Student: The target is ribosomal RNA small subunit methyltransferase J from Idiomarinaceae, with this sequence: MTPTVALLAATPAFADAAKRLAEQYQLADSPQPDAEFVLYLDDDGLALHWLSMPKMTPLRINLGEGKSGFRARQASIKDEAIARAVGLGKGQRPRVLDATAGLGRDAFLLASMGCQVALSERHAVVAALLQDGLARAARRVDWLPERLYFAASDSLFSGAGLRSDIDVVYLDPMYPKAAGNKQRAAVKKDMQMFQQLVGADSDADALLEPALAMAQQRVVVKRPQHADWLAGLKPNSQIISKKHRFDVYQR

The starting design is a 69-residue minibinder: NKEELIDILKEIYDDIVDGLEIYHETSMLAIESGDGEITQNLMELLRDIYEDIEDDAEEYFKALKEVLA

Structure prediction before any mutation:
């Protein structure tokens, strides 16, 4: 069964705005029977509610605020493995497509360090949350509209929404879990809701060839340290961080 | 700015609490499993969770230093 997610007003004051956004994001505008999730629009923007888990904090994308904003201000090009992986530094500011944008955290970090970053996200609900997060962050972060933007859901395959050629394609796909047990309990709450909403990318290997065709310099794939190579293809080099590995495919 | 930093401390605190809850729940699963391969996989996850808690604690301290500066 394909889950349908509605975008609804949290209070009557948002009724007209919620209907407009539901149309814009191509989401349902009325309550759905047996729904697992719902998007509510309130004073703070869009939030995803997990209806069977009402005590769980709703998921909202907040770029440049709170913990993520603090981390971005503390970041430096020399200390961030992702910066080295994409070739950021020494006067180089590659133009990046984050083709599996998700919550936008890695893309925001790259943009805060100076990259122009396009975001692509195939999941309509995540794309709505992400676009809401971008719009709200643009009012607080003066460089953001210049450097970080939503392109389209299919930008990797079509080039839709891109402002420029792309030097680097960045991939962080959701792989099926290899552990074979109740992995949900082993992840933090915001990632637990995100993983339940999106599921695993069963076709993650298929992303590599189109990414290589688009990128003018390289494709960077974020992996758990001990994971197999995407599509079984050996990367040209690897950048190891504390918990992750960045596999670099030169063009 | 001080109020924003205090909000950041609260957010990190919540992440640490969440991490501890997941750590405990995962530990109980490892004890319950009785299967050596499943137990080893869960122990690797426990290591990752611990490192996340460690990272959050470090970030808390950095934010706290800024509040107190």
């Amino acid at each position: 069964m394909t889950p349908t997610v509605a975008l609804l007003a949290a209070t009557p004051a948002f009724a007209d705005a919620a209907k407009r956004l539901a149309e814009q994001y191509q989401l349902a505008d009325s309550p759905q029977p047996d729904a697992e999730f719902v998007l509510y629009l309130d004073d703070d923007g869009l939030a995803l509610h997990w209806l069977s888990m009402p005590k769980m904090t709703p998921l909202r994308i907040n770029l440049g605020e709170g913990k993520s904003g603090f981390r971005a201000r503390q970041a430096s090009i020399k200390d961030e493995a992702i910066a080295r992986a994409v070739g950021l530094g020494k006067g180089q500011r590659p133009r990046v497509l984050d083709a599996t944008a998700g919550l936008g955290r890695d893309a925001f970090l790259l943009a805060s360090m100076g990259c122009q970053v396009a975001l692509s996200e195939r999941h309509a609900v995540v794309a709505a949350l992400l676009q809401d997060g971008l719009a709200r962050a643009a009012r607080r972060v003066d460089w953001l509209p210049e450097r970080l933007y939503f392109a389209a859901s299919d930008s990797l395959f079509s080039g839709a929404g891109l402002r420029s050629d792309i030097d680097v394609v960045y991939l962080d796909p959701m792989y099926p879990k290899a552990a074979g047990n109740k992995q949900r309990a082993a992840v933090k709450k915001d990632m637990q809701m995100f993983q339940q909403l999106v599921g695993a990318d069963s076709d993650a290997d298929a992303l590599l060839e189109p990414a290589l065709a688009m990128a003018q310099q390289r494709v960077v794939v974020k992996r758990p340290q001990h994971a197999d190579w995407l599509a079984g293809l050996k990367p040209n080099s690897q950048i190891i961080s504390k918990k992750h590995r960045f596999d670099v495919y030169q063009r | 700015n001080k109020e924003e930093l205090i909000d950041i401390l609260k957010e990190i605190y919540d992440d640490i609490v969440d991490g501890l809850e997941i750590y405990h729940e995962t530990s109980m699963l490892a004890i319950e499993s009785g299967d050596g391969e499943i137990t080893q996989n869960l122990m690797e996850l426990l290591r990752d969770i611990y490192e996340d808690i460690e990272d959050d604690a470090e970030e808390y301290f950095k934010a706290l230093k800024e509040v107190l500066a």

How does it sit on the target?

Tutor: The binder has two helices, but the model cannot place it on the target with any confidence. Every structure and outcome we discuss comes from structure prediction, and none has been measured.

Student: Round 1 makes D48->S and A63->K in the binder's second helix. What do the original residues touch, and what happens?

Tutor: Without a reliable starting pose, neither has contacts I can name. The modelled interaction gets weaker, so the starting design stays. The variant has no settled position either, which leaves no contacts to explain the decline.

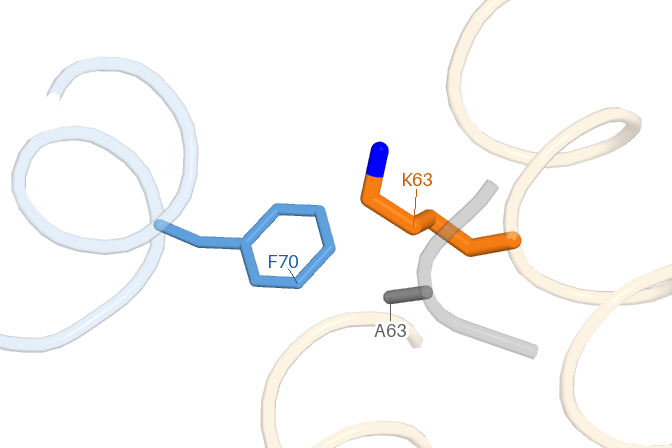
The binder's A63->K is shown near target F70, with the old side chain gray, the new one orange and the target blue. In every panel, a dashed line is a polar contact in that particular model; a bond that most other predictions lack is treated as absent in the text.

Student: Round 2 tries E44->W, replacing an acid with a large aromatic in the second helix of that same unplaced design.

Tutor: Predicted binding is about the same, and the mutation is not kept. W44 does lie against the target's H226, a reasonable partner for an aromatic ring, but that contact brings no clear benefit in this design.

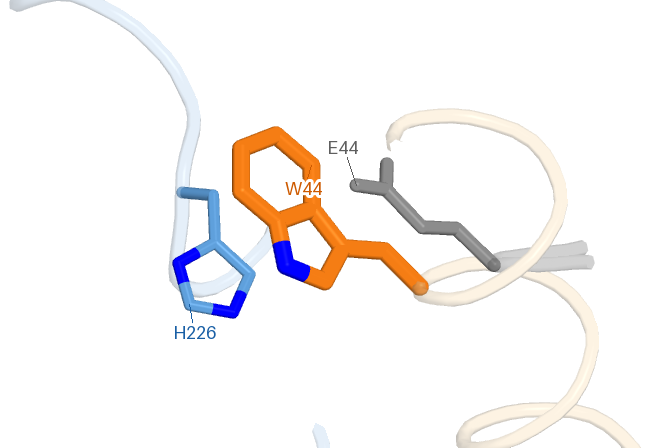
The binder's E44->W is shown with target H226.

Student: Round 3 changes an acid in each helix of the starting design, with D18->Y and E51->Y. How does that go?

Tutor: The pair is predicted to strengthen binding, and this becomes the best design so far. The binder now has a defined pose. Its Y18 rests against target K189 and hydrogen bonds to target Q192, while its Y51 lies against target K242 and K243. Tyrosine probably suits these sites because its ring can cover the hydrocarbon part of a lysine while its hydroxyl remains available to polar partners. The mutations arrive together, so I cannot divide the credit.

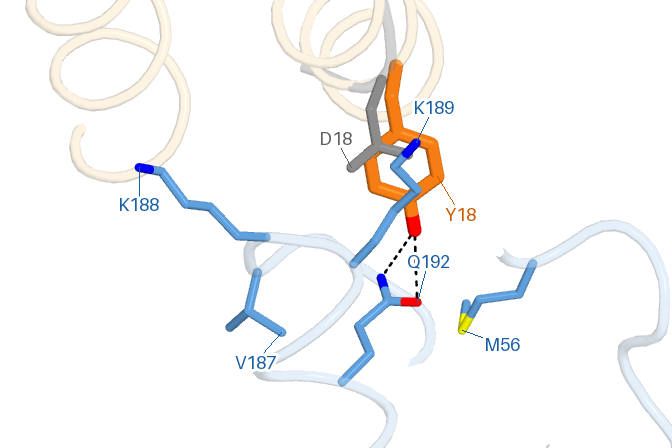
The binder's D18->Y is shown among target M56, V187, K188, K189 and Q192.

Student: Round 4 makes E11->Y and I22->E in the first helix. What are those binder residues doing beforehand?

Tutor: E11 leans on target K67 and hydrogen bonds to its backbone, and I22 sits against target A186. With both replaced, the design is a far poorer predicted binder and is set aside. It no longer has a dependable pose. Tyrosine may be unable to reproduce the backbone bond, and glutamate would bring a charge against a nonpolar alanine. Either could contribute.

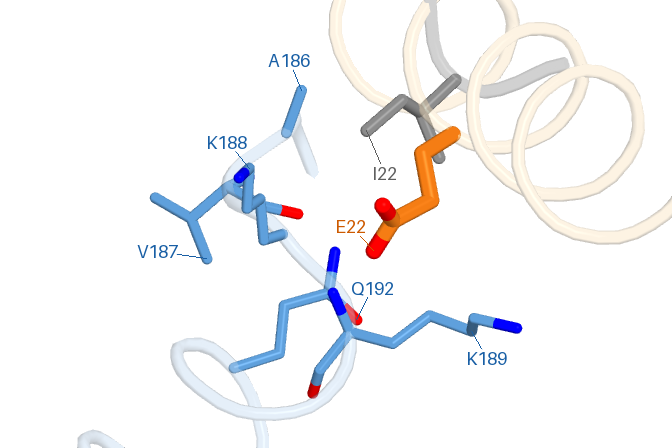
The binder's I22->E is laid onto the earlier design's pose, beside target A186, V187, K188, K189 and Q192.

Student: What about round 5, with T26->K in the first helix and D52->Y in the second?

Tutor: The binder's T26 only grazes target A185 and A186, whereas its D52 contacts target K188 and forms a salt bridge with target K243. By the model, this variant is less likely to bind, so neither mutation stays. Its placement is uncertain, but removing an acid and adding a lysine plausibly makes a poor match for such a lysine-rich surface.

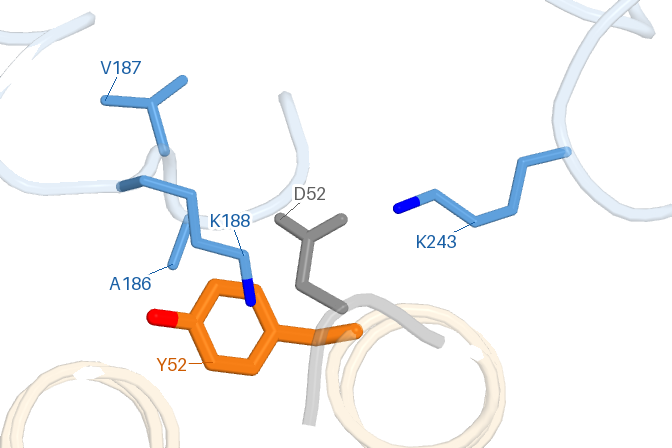
The binder's D52->Y is shown with target A186, V187, K188 and K243.

Student: Round 6 pairs Y18->N with A63->M. I know the binder's Y18 meets target K189 and Q192, but what about its A63?

Tutor: A63 sits against the target's F70. The modelled interaction weakens, and we stay with the round 3 design. No clear pose emerges. Asparagine lacks the ring that covers the lysine, and methionine may crowd F70, though the two effects cannot be separated here.

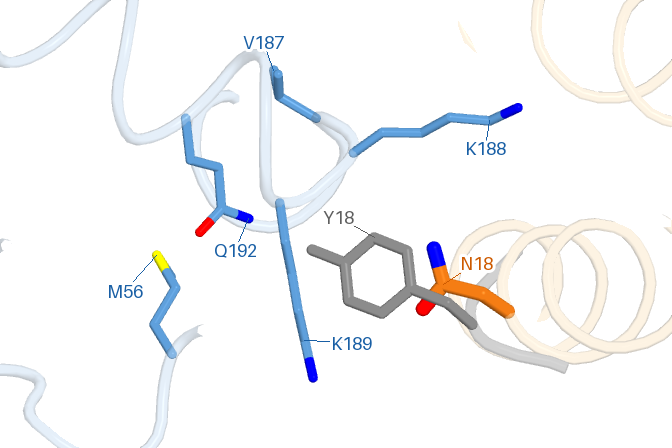
The binder's Y18->N is shown among target M56, V187, K188, K189 and Q192.

Student: Round 7 combines E11->Y and D52->T. Those binder acids reach target K67 and the target's K188 and K243, respectively.

Tutor: That combination is predicted to weaken binding greatly, and it is dropped. The model cannot settle on a placement. Both mutations remove a negative charge next to target lysines, which is a likely cause. Each position has now figured in two losing pairs, although neither has been changed alone.

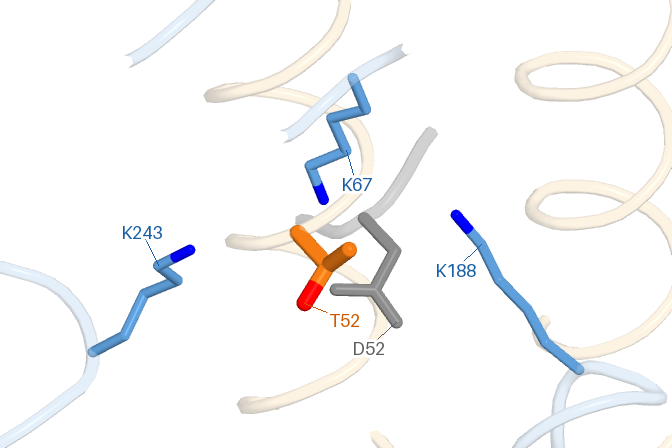
The binder's D52->T is shown with target K67, K188 and K243.

Student: Round 8 is a single mutation in the second helix, N41->F.

Tutor: The binder's N41 hydrogen bonds to the backbone of target A179. Replacing it gives a poorer predicted binder, so asparagine stays. The pose becomes unreliable too. A phenylalanine side chain cannot make that hydrogen bond, and its bulk may be hard to fit so close to the target's backbone.

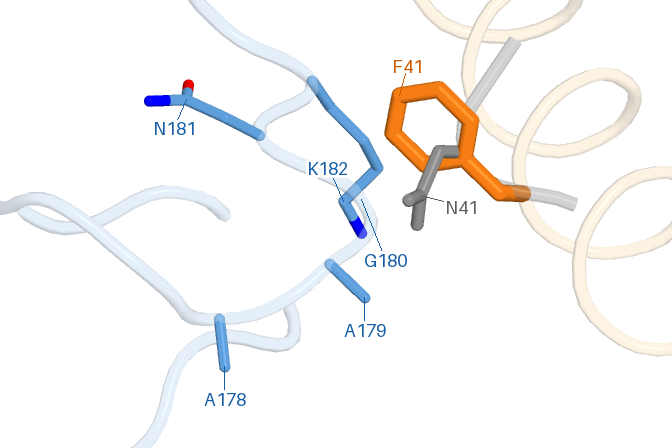
The binder's N41->F is shown beside target A178, A179, G180, N181 and K182.

Student: In round 9 we have Y18->F and I38->K. What is at stake?

Tutor: The binder's Y18 has its contact with target K189 and its bond to Q192, while binder I38, in the second helix, just brushes target G180 and N181. Predicted binding hardly moves, and the pair is not adopted. F18 lies along target V187, K188 and K189 without the hydrogen bond, K38 finds no lasting partner, and binder I22 loses touch with target A186. This suggests that the ring matters more than the hydroxyl at position 18, with the caveat that two things change at once.

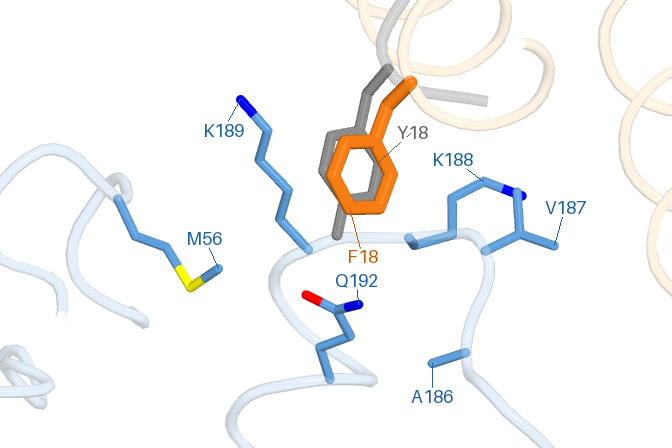
The binder's Y18->F is shown with target residues including V187, K188, K189 and Q192.

Student: Round 10 makes L5->W and D15->Q, both in the first helix.

Tutor: The binder's L5 touches target F70, and its D15 forms a salt bridge with target K67. The model rates this variant less likely to bind, so it is discarded. With no trustworthy pose, I can only infer that neutral glutamine gives up a useful charge pair, or that tryptophan is too large beside F70.

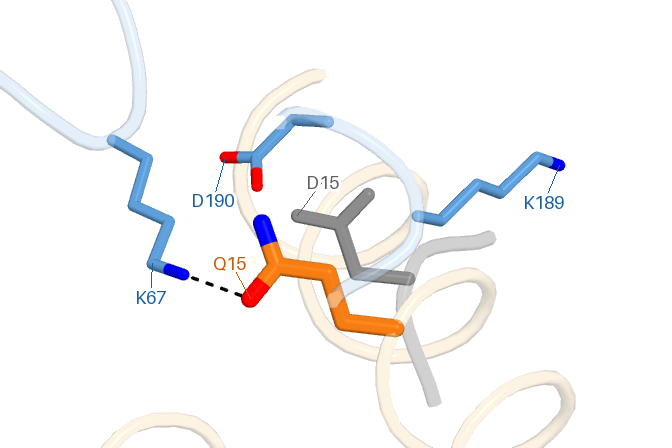
The binder's D15->Q is shown with target K67, K189 and D190.

Student: Round 11 tries I22->L, at the binder position that rests on target A186. Does the side chain's shape matter?

Tutor: The modelled interaction is essentially unchanged, and isoleucine is retained. L22 reaches both A185 and A186 on the target, while binder E59 loses its contact with target F70 and its salt bridge to target R71. Either branched nonpolar side chain seems acceptable against this alanine patch.

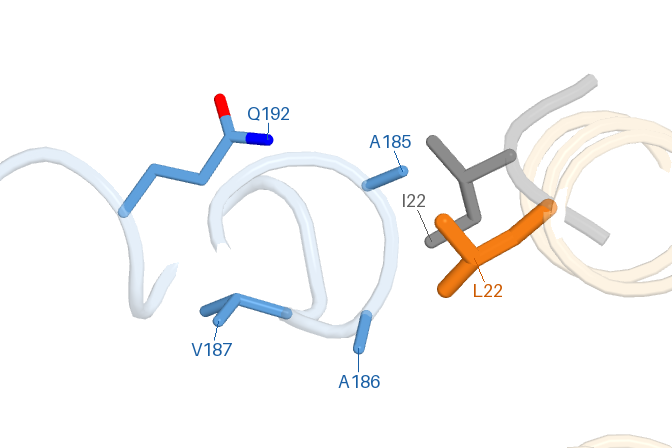
The binder's I22->L is shown with target A185, A186, V187 and Q192.

Student: Round 12 changes two neighbours in the second helix, E44->Q and L45->M.

Tutor: The binder's E44 has no consistent partner, and its L45 only skims target Q183 and A186. This is about as good a predicted binder as before, so the round 3 design remains the best design so far. Q44 lightly meets target H226 and M45 settles against target Q183 and R184, but binder E59 and E66 both lose contact with target F70. The gains and losses may cancel.

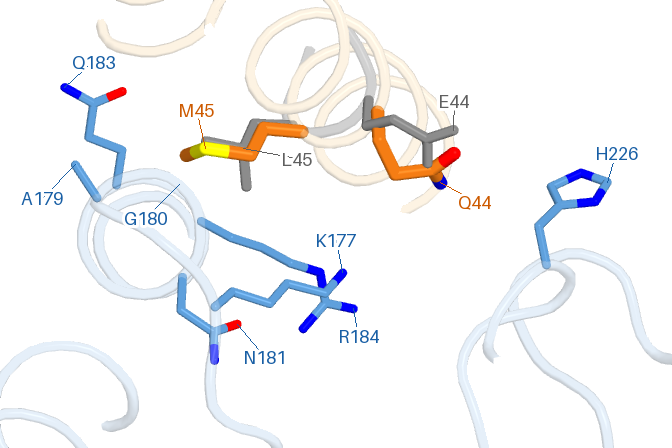
The binder's L45->M and E44->Q are shown with target residues including Q183, R184 and H226.

Student: Round 13 returns to E44->W, now in the design with the two added tyrosines, where E44 holds on to nothing steadily.

Tutor: This time the modelled interaction gets stronger, making a new best design so far. W44 again lies against target H226, although binder E59 slips off target F70. Tryptophan's broad ring probably covers the histidine better than glutamate or glutamine can. Since the same mutation makes no clear difference in round 2, its value seems to depend on the rest of the binder already being held in place.

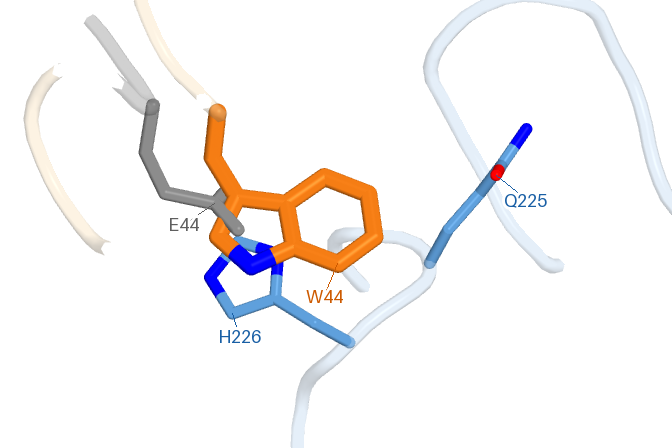
The binder's E44->W is shown beside target Q225 and H226.

Student: From that design, round 14 makes D15->W and I38->L.

Tutor: The binder's D15 has its salt bridge to target K67, and its I38 now makes glancing contact with target Q183. The pair is predicted to weaken binding and is left behind. Yet W15 spreads over target K67, K188, K189 and D190, and L38 meets target K182. The added contact may fail to repay the lost salt bridge, which would agree with round 10, though both rounds include a second mutation.

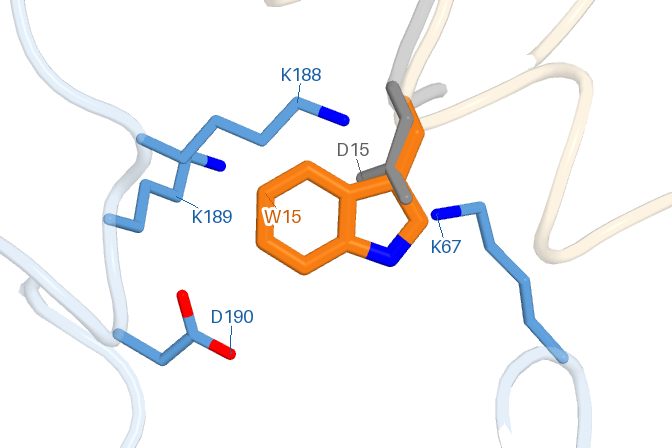
The binder's D15->W is shown among target K67, K188, K189 and D190.

Student: Round 15 makes L45->A and E59->L in the second helix. How do they fare?

Tutor: At this point the binder's L45 rests on target Q183, and its E59 on target R71. The result is a far better predicted binder and becomes the best design so far. A45 only grazes target Q183 and A186, while L59 nestles among target K67, F70 and R71. Binder K62 also gains a contact with target Q74. Leucine plausibly suits the nonpolar patch formed by the phenyl ring and the stems of the two basic residues. Alanine might relieve crowding as well, so the gain belongs to the pair.

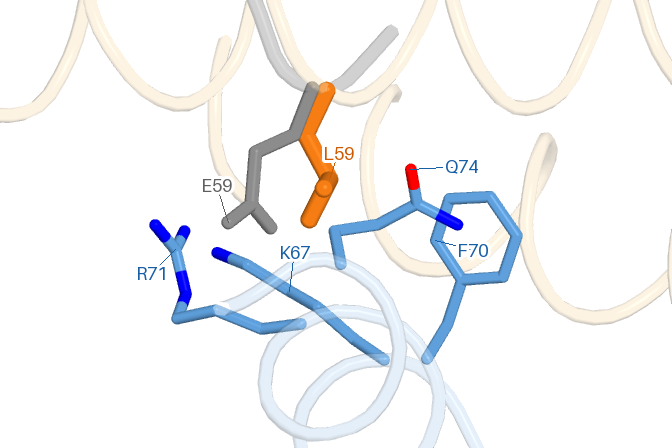
The binder's E59->L is shown with target K67, F70, R71 and Q74.

Student: Round 16 tries L59->M and A63->L. The binder's L59 occupies that patch, and its A63 touches target F70.

Tutor: The modelled interaction gets weaker, and neither is kept. M59 and L63 reach the same target residues as their predecessors, but binder L5, I8 and K62 all lose contact with target F70. The longer side chains may prop their neighbours away from the ring. Every larger residue tried at binder position 63 belongs to a losing pair, which hints at limited room without proving it.

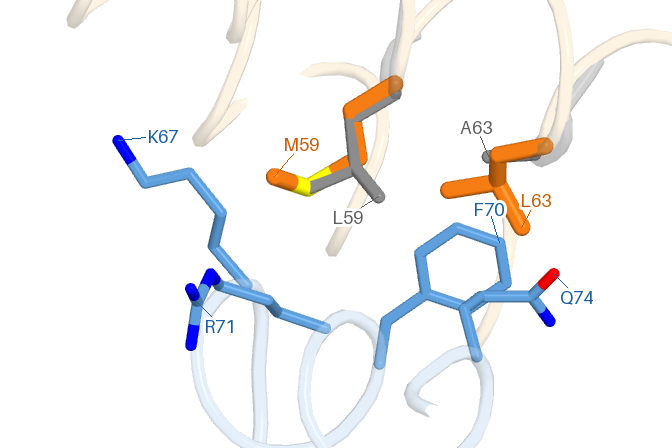
The binder's L59->M and A63->L are shown with target K67, F70, R71 and Q74.

Student: Where does that leave the ranking?

Tutor: The round 15 design is the best overall. It carries D18->Y, E44->W, L45->A, E51->Y and E59->L, has a confidently modelled interface, and is a far better predicted binder than the start. Its sequence is: NKEELIDILKEIYDDIVYGLEIYHETSMLAIESGDGEITQNLMWALRDIYYDIEDDAELYFKALKEVLA

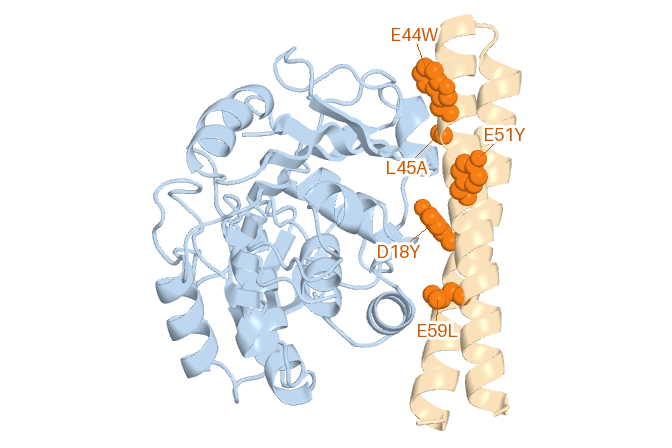
The whole final complex is shown with the target pale blue, the binder pale orange and the side chains that differ from the start as orange spheres.

Student: So what does this target want from a binder?

Tutor: The predictions favor acids facing its lysines. In the final model, binder D15 and D56 form salt bridges with target K67, whose backbone bonds to binder E11. Binder D52 pairs with target K188 and K243, and binder E54 and D55 with target K242, though positions 54 to 56 are never varied.

Among those charges, they favor aromatic rings at binder position 18 against target K188 and K189, at 51 against K242 and K243, and at 44 against H226 once the pose is established. They also favor a branched nonpolar residue at binder position 22 over target A186, and leucine at 59, accompanied by alanine at 45. That leucine joins binder L5, I8 and A63 around target F70.

They argue against phenylalanine in place of binder N41 and, on the less certain evidence of paired mutations, against removing the acids at 11, 15 and 52, putting a charge at 22, or adding bulk at 5 and 63. A larger side chain that touches more of the target does not necessarily make a better predicted binder.